Nanobody variants against bacterial peptide deformylase

Target, peptide deformylase: MNIALLGEDVLRQTAQAVEDFSDAGLAAFIAKLKQAMLAAGGIGIAAPQVFDPRAVMIIASKANERYPDAPDMLPVVMINPTIISCSPEMEKGWEGCLSVPKLRGLVPRHRQVTFSYQDEQGTEHCLTWQGFLARIFQHEYDHLTGKVWLDRVESMADVIAEEVYFSRLQANR

Starting nanobody: QLQLVESGGGLVQAGGSMRLSCAASRNIMPYFMGWHRQAPGKQRELVAKIRGDTTDYADSVKGRFTISRDNTKNTVYLQMNSLKVEDTAVYYCAAYYLIQQEYYWGQGTQVTVSS

Predicted structure:
């Protein structure tokens, strides 16, 4: 699978609802989307990032070299996700994504998000996430609404080269 | 194309109860499902909406009306209790897809409450 980069039309489109959960093509696509995320060392991916217009995303937070403080979880496939409510509290955190290579930004997100989604069998789940997991959800959900994290930064001074970001992490101080 | 068909309307005596149904042609899970109504000479107004376990009601119907859904039947219900003459209206089922900001509407069903 090719990764759609900033400037590709699909990254600016709103996602289409998934209607047929028994479609073998959907199951095959989700398997490939999981592989693409894992191969890139990502902790989340949305279908538009691989040129698919459907409302499908995967969140798989796990500590790794790109995200050393990410909490571990089992991968969650989210189909037709929607935001029900957000906390008024906001906090800034560093984000990067496969579609905006070599950059990281300090992005304000809601501290807590309540949302629903369907799993691969079409069963509905409703969850409330906080902190880093809430941040990942909002990041991936933005892709379904035609947005990237650059749209959310308060100032371009909050955007840095990814090499600088990793240098800061290794310096500890 | 999402299609919505309302049923269960009709004539009812004040203080009575009635249940409306809205059958959807496909999966309702992606949508905020809701009921709106339009009384003669008035603007269409939201009555109730549901998404996941979250419900919301117009003040005029709180405690009297209950929205619910059955995802296995792709059907949304409006249970209307303690009906008043003021509840007389055409009731429309609606589906709202937030990601694309699109509404889908049924054709409506008449509810008439007699004194």
């Amino acid at each position: 699978m090719n990764i759609a980069l900033l400037g590709e039309d699909v990254l600016r489109q709103t996602a289409q609802a998934v209607e047929d959960f028994s479609d073998a093509g959907l199951a095959a696509f989700i398997a490939k989307l999981k592989q693409a995320m894992l191969a890139a060392g990502g902790i989340g991916i949305a279908a538009p990032q691989v040129f698919d217009p459907r409302a499908v995303m995967i969140i798989a937070s796990k500590a790794n070299e790109r995200y050393p403080d990410a909490p571990d979880m089992l991968p969650v496939v989210m189909i037709n996700p929607t935001i029900i409510s957000c906390s008024p509290e906001m906090e800034k955190g560093w984000e990067g994504c496969l579609s905006v290579p070599k950059l990281r930004g300090l992005v304000p997100r809601h501290r807590q998000v309540t949302f629903s989604y369907q799993d691969e069998q079409g069963t509905e789940h409703c969850l409330t996430w906080q902190g880093f997991l809430a941040r990942i959800f909002q990041h991936e959900y933005d892709h379904l609404t035609g947005k990237v994290w650059l749209d959310r930064v308060e100032s371009m001074a909050d955007v840095i080269a990814e090499e600088v970001y990793f240098s800061r992490l290794q310096a500890n101080r | 194309q999402l299609q919505l068909v309302e049923s269960g309307g009709g004539l009812v005596q004040a203080g009575g109860s009635m249940r409306l149904s809205c059958a959807a042609s496909r999966n309702i899970m992606p949508y905020f499902m809701g009921w709106h109504r339009q009384a003669p000479g008035k603007q269409r107004e939201l009555v109730a909406k549901i998404r996941g376990d979250t419900t919301d009601y117009a003040d005029s119907v709180k405690g009297r009306f209950t929205i619910s859904r059955d995802n296995t039947k792709n059907t949304v219900y409006l249970q209307m209790n303690s009906l008043k003459v003021e509840d007389t209206a055409v009731y429309y089922c609606a589906a709202y897809y937030l990601i694309q900001q699109e509404y889908y509407w049924g054709q409506g069903t008449q509810v008439t409450v007699s004194s």

The site spans a target loop from Thr14 to Phe21, strands bearing Thr82, Ile84, Gln118 and Glu124, and a helix bearing Tyr141 and Leu144. All structures and binding outcomes here are computed, and none has been measured. Numbering is sequential along each chain and follows no antibody scheme. Every edit is made to the binder, and each variant is built on and compared with the incumbent, the best design so far.

1. Is binding better or worse with phenylalanine in place of Asn27 and alanine in place of Pro30? In CDR1, Asn27 hydrogen-bonds to target Gln118, and Pro30 rests against target Ala17 and Asn80. Predicted binding is far worse, and no reliable pose emerges. Losing the hydrogen bond or proline's rigid ring could be responsible, but this variant cannot separate the edits.

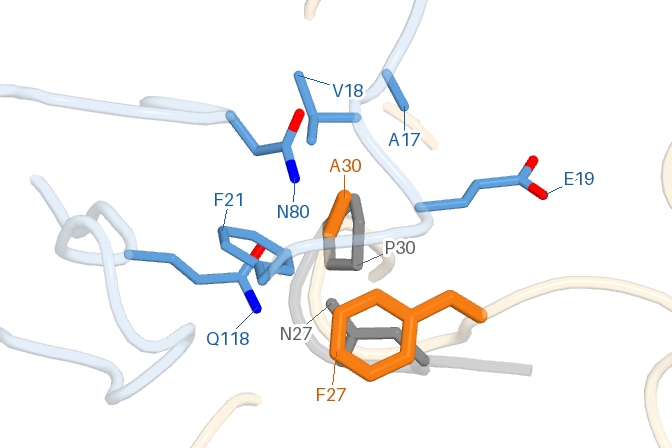
Phenylalanine in place of Asn27 and alanine in place of Pro30, with old side chains gray, new ones orange, and target residues including Ala17, Asn80 and Gln118 blue. In every panel, a dashed line is a polar contact in that particular model; the text goes by what most predictions agree on, which may be fewer bonds.

2. Does methionine in place of Thr54, a CDR2 residue lying against target Ile84, leave affinity intact? No, predicted affinity drops. The binder cannot be placed with confidence, so it is only an inference that this spot suits a short side chain better than a long, flexible one.

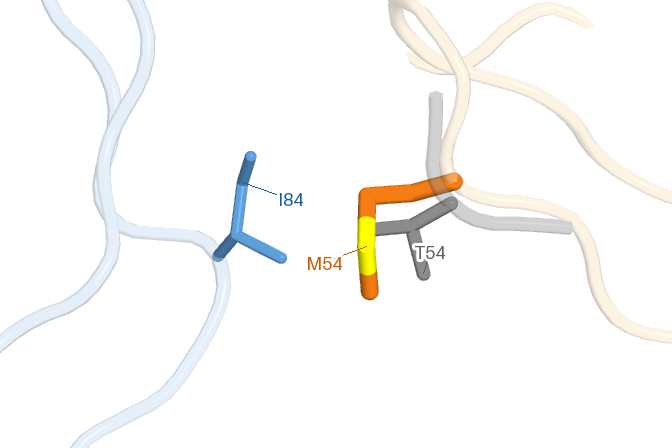
Methionine in place of Thr54, overlaid on the incumbent's pose beside target Ile84.

3. Is lysine in place of Arg51, which meets target Thr82 from CDR2, affinity-enhancing, affinity-reducing or neutral? It is predicted to be strongly enhancing, and the variant becomes the incumbent. Lys51 keeps Thr82, reaches target Ile84 and hydrogen-bonds to target Ser116. Binder Phe32 and Leu98 also settle against Thr82, while binder Arg26 loses its packing against target Glu19. Since the charge is unchanged, lysine's slimmer tip probably fits the strands better and lets its neighbours approach.

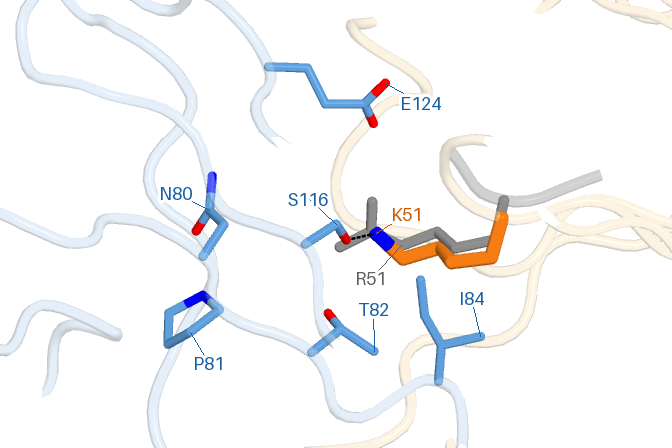
Lysine in place of Arg51, near target Thr82, Ile84, Ser116 and Glu124.

4. Does lysine in place of Glu102, a CDR3 residue with no lasting target contact, hurt binding? No, it is predicted to help, and the edit is carried forward. Lys102 has no steady partner either, although binder Arg26 regains its packing against target Glu19. Direct contacts do not explain the gain; a more positive binder may suit a site containing Glu19 and Glu124.

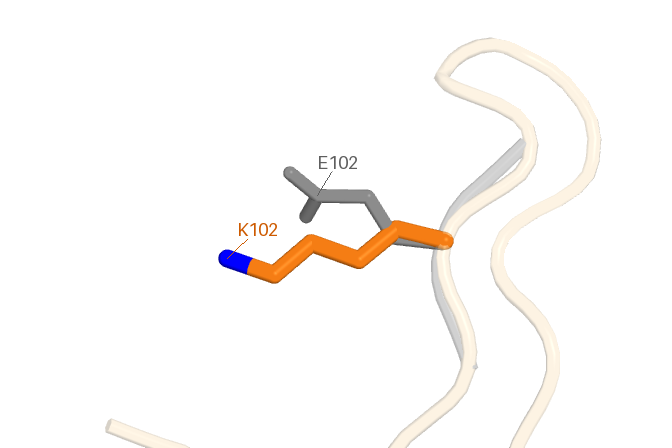
Lysine in place of Glu102, with no target residue close enough to draw.

5. Does the binder fare better or worse with proline in place of Asn27 and leucine in place of Phe32? In CDR1, Asn27 now only grazes target Val18, Glu19, Phe21 and Gln118, while Phe32 leans on target Thr82. Modelled binding is worse. Pro27 meets Glu19, but Leu32 loses Thr82. Binder Arg26 and Lys51 gain salt bridges to target Glu19 and Glu124 respectively, while binder Tyr31 loses its hydrogen bond to Glu19 and binder Ile99 leaves target Thr145. The losses seem to outweigh the gains, though neither edit can be singled out.

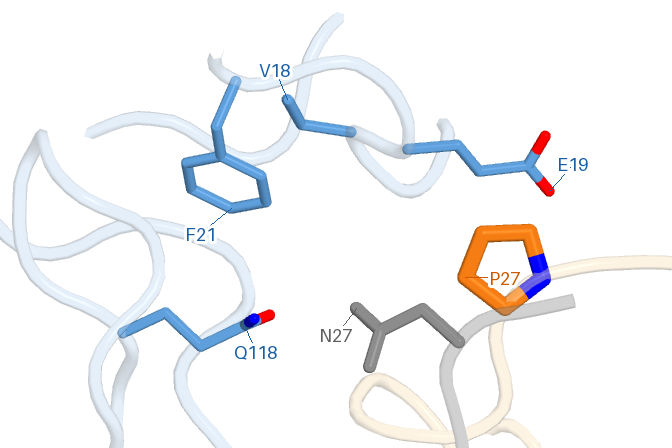
Proline in place of Asn27, near target Val18, Glu19, Phe21 and Gln118.

6. Is affinity preserved with arginine in place of Ile99? This CDR3 residue nestles between the target's loop, at Thr14 and Ala15, and its helix, at Tyr141, Leu144 and Thr145. Computed affinity falls sharply, with no dependable pose. A long, charged side chain probably fits poorly in this largely nonpolar recess.

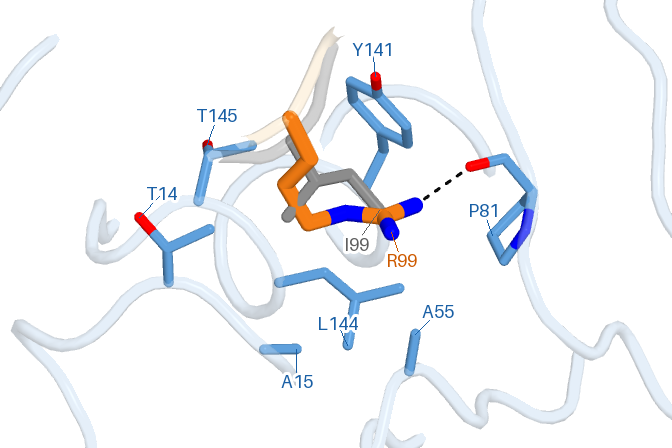
Arginine in place of Ile99, among target Thr14, Ala15, Tyr141, Leu144 and Thr145.

7. Is histidine in place of Ile99, between the same target loop and helix, enhancing, reducing or neutral? It is predicted to reduce affinity greatly, and the binder's position is uncertain. Histidine is shorter than arginine and often uncharged, but its flat, polar ring is likely a poor substitute for a branched hydrocarbon.

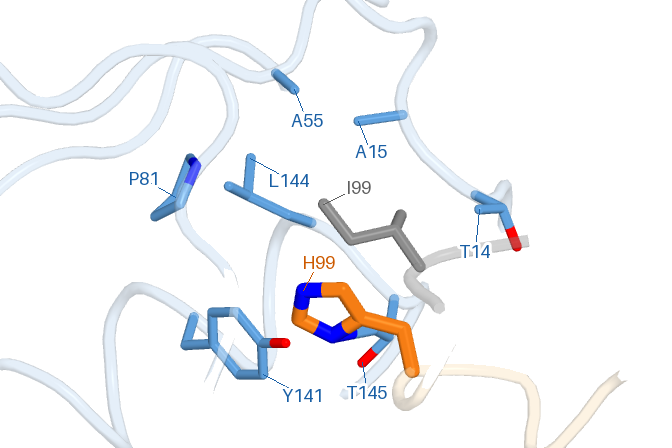
Histidine in place of Ile99, near target Ala15, Tyr141 and Leu144.

8. Does tyrosine in place of Gln100 hurt binding? This CDR3 glutamine lies against target Thr14 and hydrogen-bonds to the backbone of target Thr14 and Ala15. Yes, predicted binding suffers badly, and no trustworthy pose is found. A bulky ring presumably cannot reproduce the bonding geometry of a flexible amide.

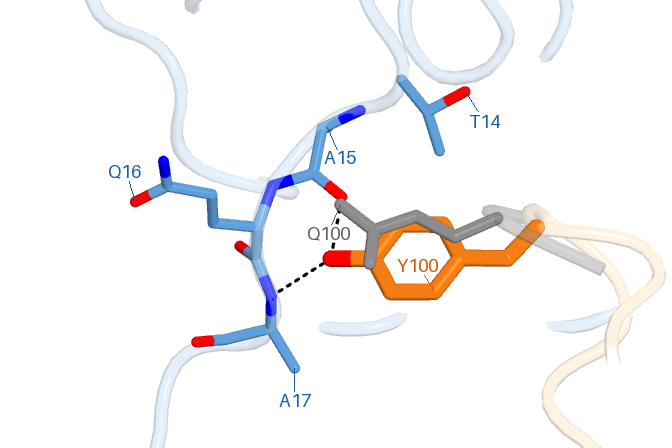
Tyrosine in place of Gln100, beside target Thr14 through Ala17.

9. Is binding better or worse with valine in place of Leu98 and methionine in place of Ile99? In CDR3, Leu98 touches target Thr82, and Ile99 occupies the recess between loop and helix. Binding is expected to be far worse. Val98 only brushes target Thr82 and Tyr141. Met99 keeps target Tyr141 and Leu144 but trades Thr14, Ala15 and Thr145 for Ala55 and Pro81, and binder Gln100 loses both its packing and its hydrogen bond with Thr14. A looser hold on the target loop is a plausible cause, though the edits are not separated.

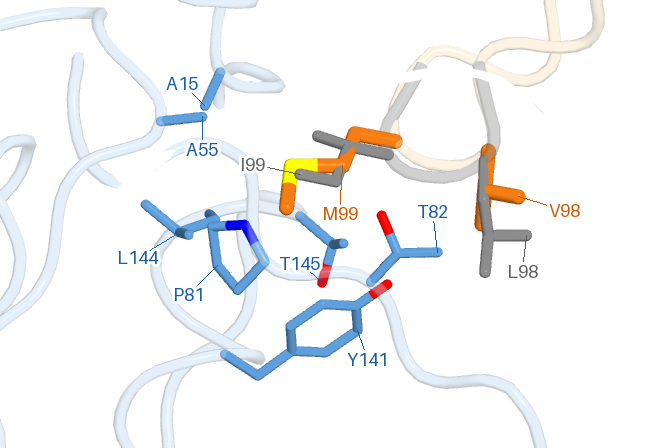
Valine in place of Leu98 and methionine in place of Ile99, near target Ala55, Pro81, Thr82 and Tyr141.

10. Does phenylalanine in place of Ile99, in the recess lined by target Ala15, Tyr141 and Leu144, leave affinity intact? No, modelled affinity drops steeply, and no convincing complex results. Phenylalanine is nonpolar too, which suggests that the recess selects for isoleucine's size and shape as well as its hydrophobicity.

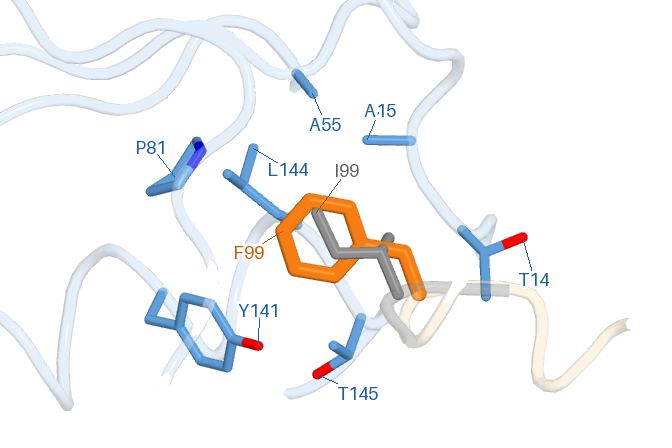
Phenylalanine in place of Ile99, near target Thr14, Ala15, Tyr141 and Leu144.

11. Is valine in place of Arg26, which rests against target Glu19 from CDR1, enhancing, reducing or neutral? The prediction is neutral, so the incumbent stays. Val26 makes the same contact, suggesting that a positive charge here adds little despite the acidic neighbour.

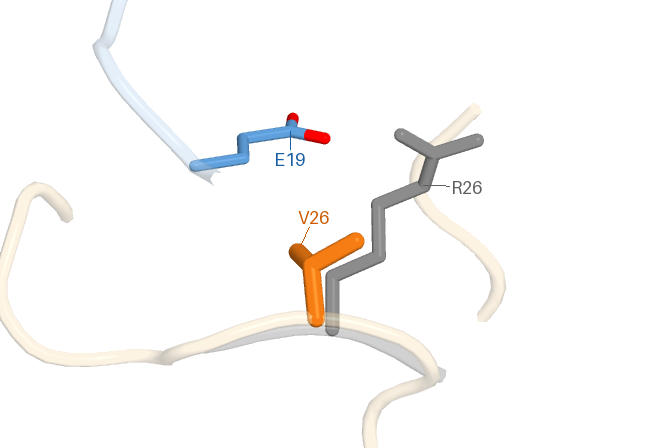
Valine in place of Arg26, beside target Glu19.

12. Does leucine in place of Pro30, the CDR1 contact with target Ala17 and Asn80, hurt binding? Yes, the predicted loss is large, and the pose is unresolved. Proline may both shape the loop and fit a tight space. That would agree with the earlier alanine variant, although that one carries a second edit.

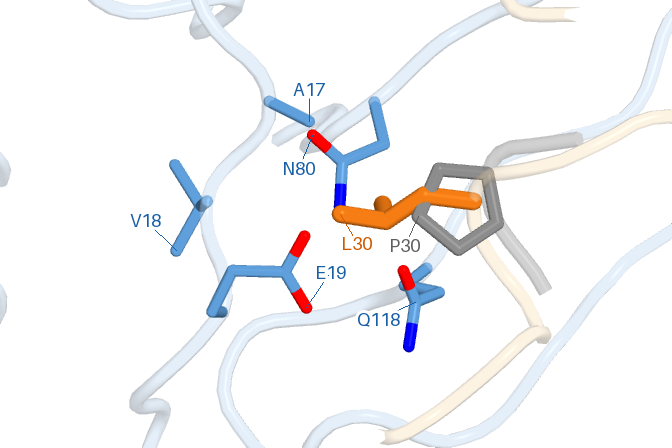
Leucine in place of Pro30, overlaid on the incumbent's pose near target Ala17 and Asn80.

13. Is binding better or worse with tyrosine in place of Asn27 and asparagine in place of Tyr97? Asn27 skims the target around Glu19 and Gln118, while Tyr97, in CDR3, lies on target Ala17 and hydrogen-bonds to the backbone of target Ala15 and Ala17. Computed binding is far worse, with no pose firm enough to interpret. Losing those backbone bonds is a plausible cause, but the added bulk at position 27 may also matter.

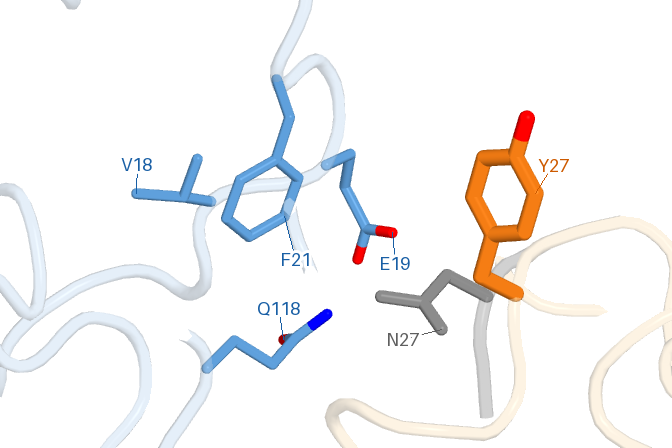
Tyrosine in place of Asn27, overlaid on the incumbent's pose near target Val18, Glu19, Phe21 and Gln118.

14. Is affinity intact with leucine in place of Tyr97, the partner of the target backbone at Ala15 and Ala17? No, predicted affinity falls heavily, and the binder has no reliable placement. Leucine's side chain offers neither a ring nor a hydrogen-bonding group, and this position probably depends on one or both.

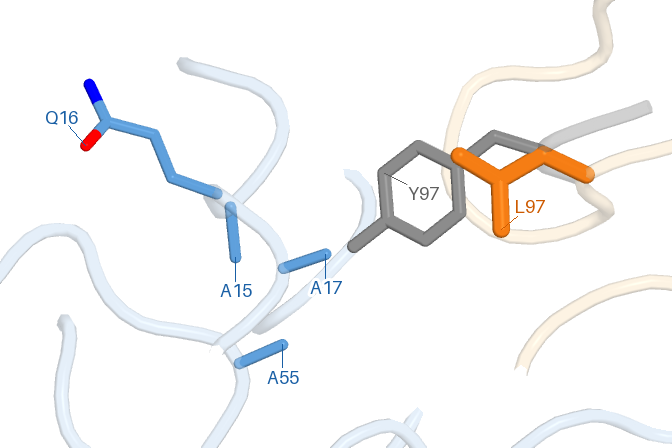
Leucine in place of Tyr97, near target Ala15, Gln16, Ala17 and Ala55.

15. Are alanine in place of Gly52 and alanine in place of Leu98 together enhancing, reducing or neutral? Gly52, in CDR2, makes glancing contact with target Glu124, and Leu98 sits against target Thr82. The pair is predicted to enhance affinity, and both edits join the incumbent. Ala52 meets target Cys126, Ala98 only grazes target Thr82 and Tyr141, and binder Ile99 loses target Thr145. The new methyl at 52 may fill a gap or steady CDR2, or the smaller residue at 98 may ease crowding; neither edit is tested alone.

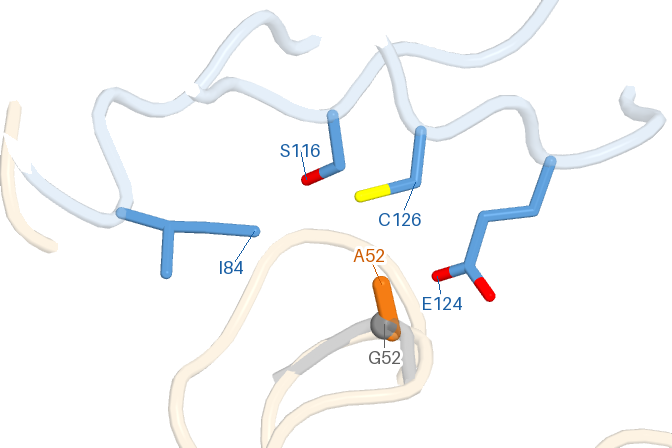
Alanine in place of Gly52, near target Ile84, Ser116, Glu124 and Cys126.

16. Does leucine in place of Met29, which lies against target Gln118 and Glu124 from CDR1, hurt binding? No, modelled binding is essentially unchanged, and the edit is not kept. Leu29 retains both contacts, and binder Lys51 gains a salt bridge to Glu124 without evident benefit. Either medium-sized nonpolar side chain seems able to cover this patch.

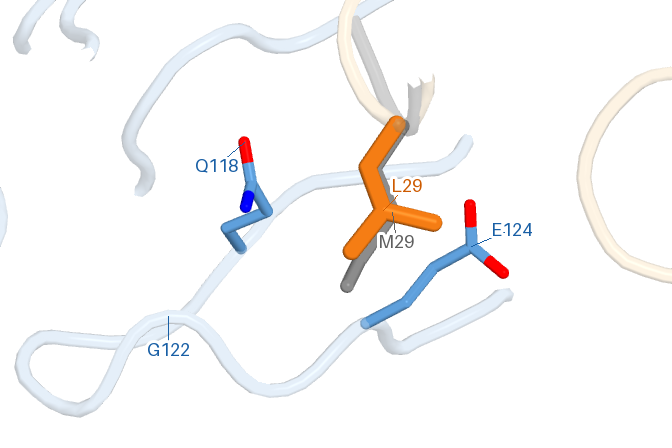
Leucine in place of Met29, near target Gln118, Gly122 and Glu124.

17. Is binding better or worse with tryptophan in place of Tyr97, which bonds to the target backbone at Ala15 and Ala17? Neither: it is predicted to be about the same, and the incumbent stays. Trp97 keeps the Ala15 bond, loses the Ala17 bond, and spreads across target Gln16, Ala17, Ala55 and Asn80. Binder Ile99 regains target Thr145, while binder Pro30 loses Ala17. Broader packing may offset the losses, and an aromatic side chain that donates a hydrogen bond appears to be what counts.

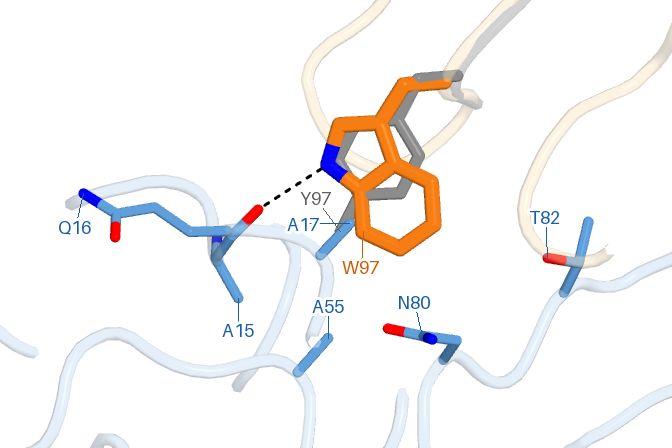
Tryptophan in place of Tyr97, near target Ala15, Gln16, Ala17, Ala55 and Asn80.

The best design overall is variant 15, with lysine in place of Arg51 and Glu102, and alanine in place of Gly52 and Leu98. It is predicted to bind far better than the starting nanobody, with a confidently modelled interface.

Its sequence: QLQLVESGGGLVQAGGSMRLSCAASRNIMPYFMGWHRQAPGKQRELVAKIKADTTDYADSVKGRFTISRDNTKNTVYLQMNSLKVEDTAVYYCAAYYAIQQKYYWGQGTQVTVSS

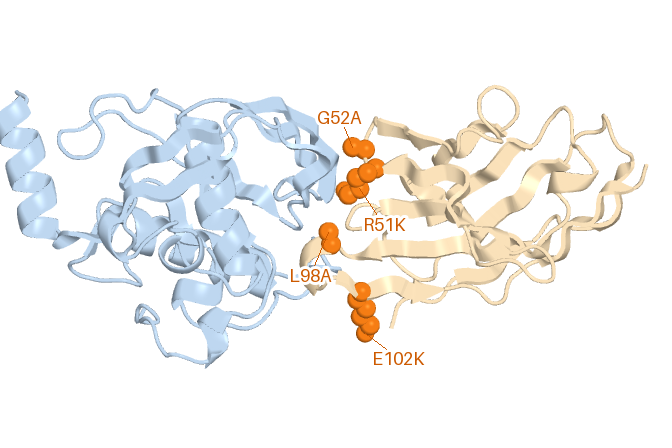
The final complex, with the target pale blue, the binder pale orange, and side chains that differ from the start as orange spheres.

The predictions favor a binder whose CDR3 closely fits the target loop from Thr14 to Ala17 and the adjacent helix. That means tyrosine or tryptophan at 97 and glutamine at 100 to bond with the target backbone, and isoleucine at 99 to fill the recess. Against the target strands, they favor lysine over arginine at 51, threonine over methionine at 54, and alanines at 52 and 98 as a pair. They also favor proline at 30 and, outside the contact surface, lysine over glutamate at 102.

Binder positions 26 and 29 are more forgiving, accepting valine and leucine respectively. Binder Asn27 and Phe32 are edited only alongside other changes, so their separate worth is uncertain. The hydrogen bond from binder Tyr31 to target Glu19 and the salt bridge from binder Arg69 to target Glu124 are present in the best design, but neither residue is edited. The predictions argue against charged or ring-shaped side chains at 99, leucine at 30 or 97, and tyrosine at 100, and against assuming that an extra salt bridge makes a better design.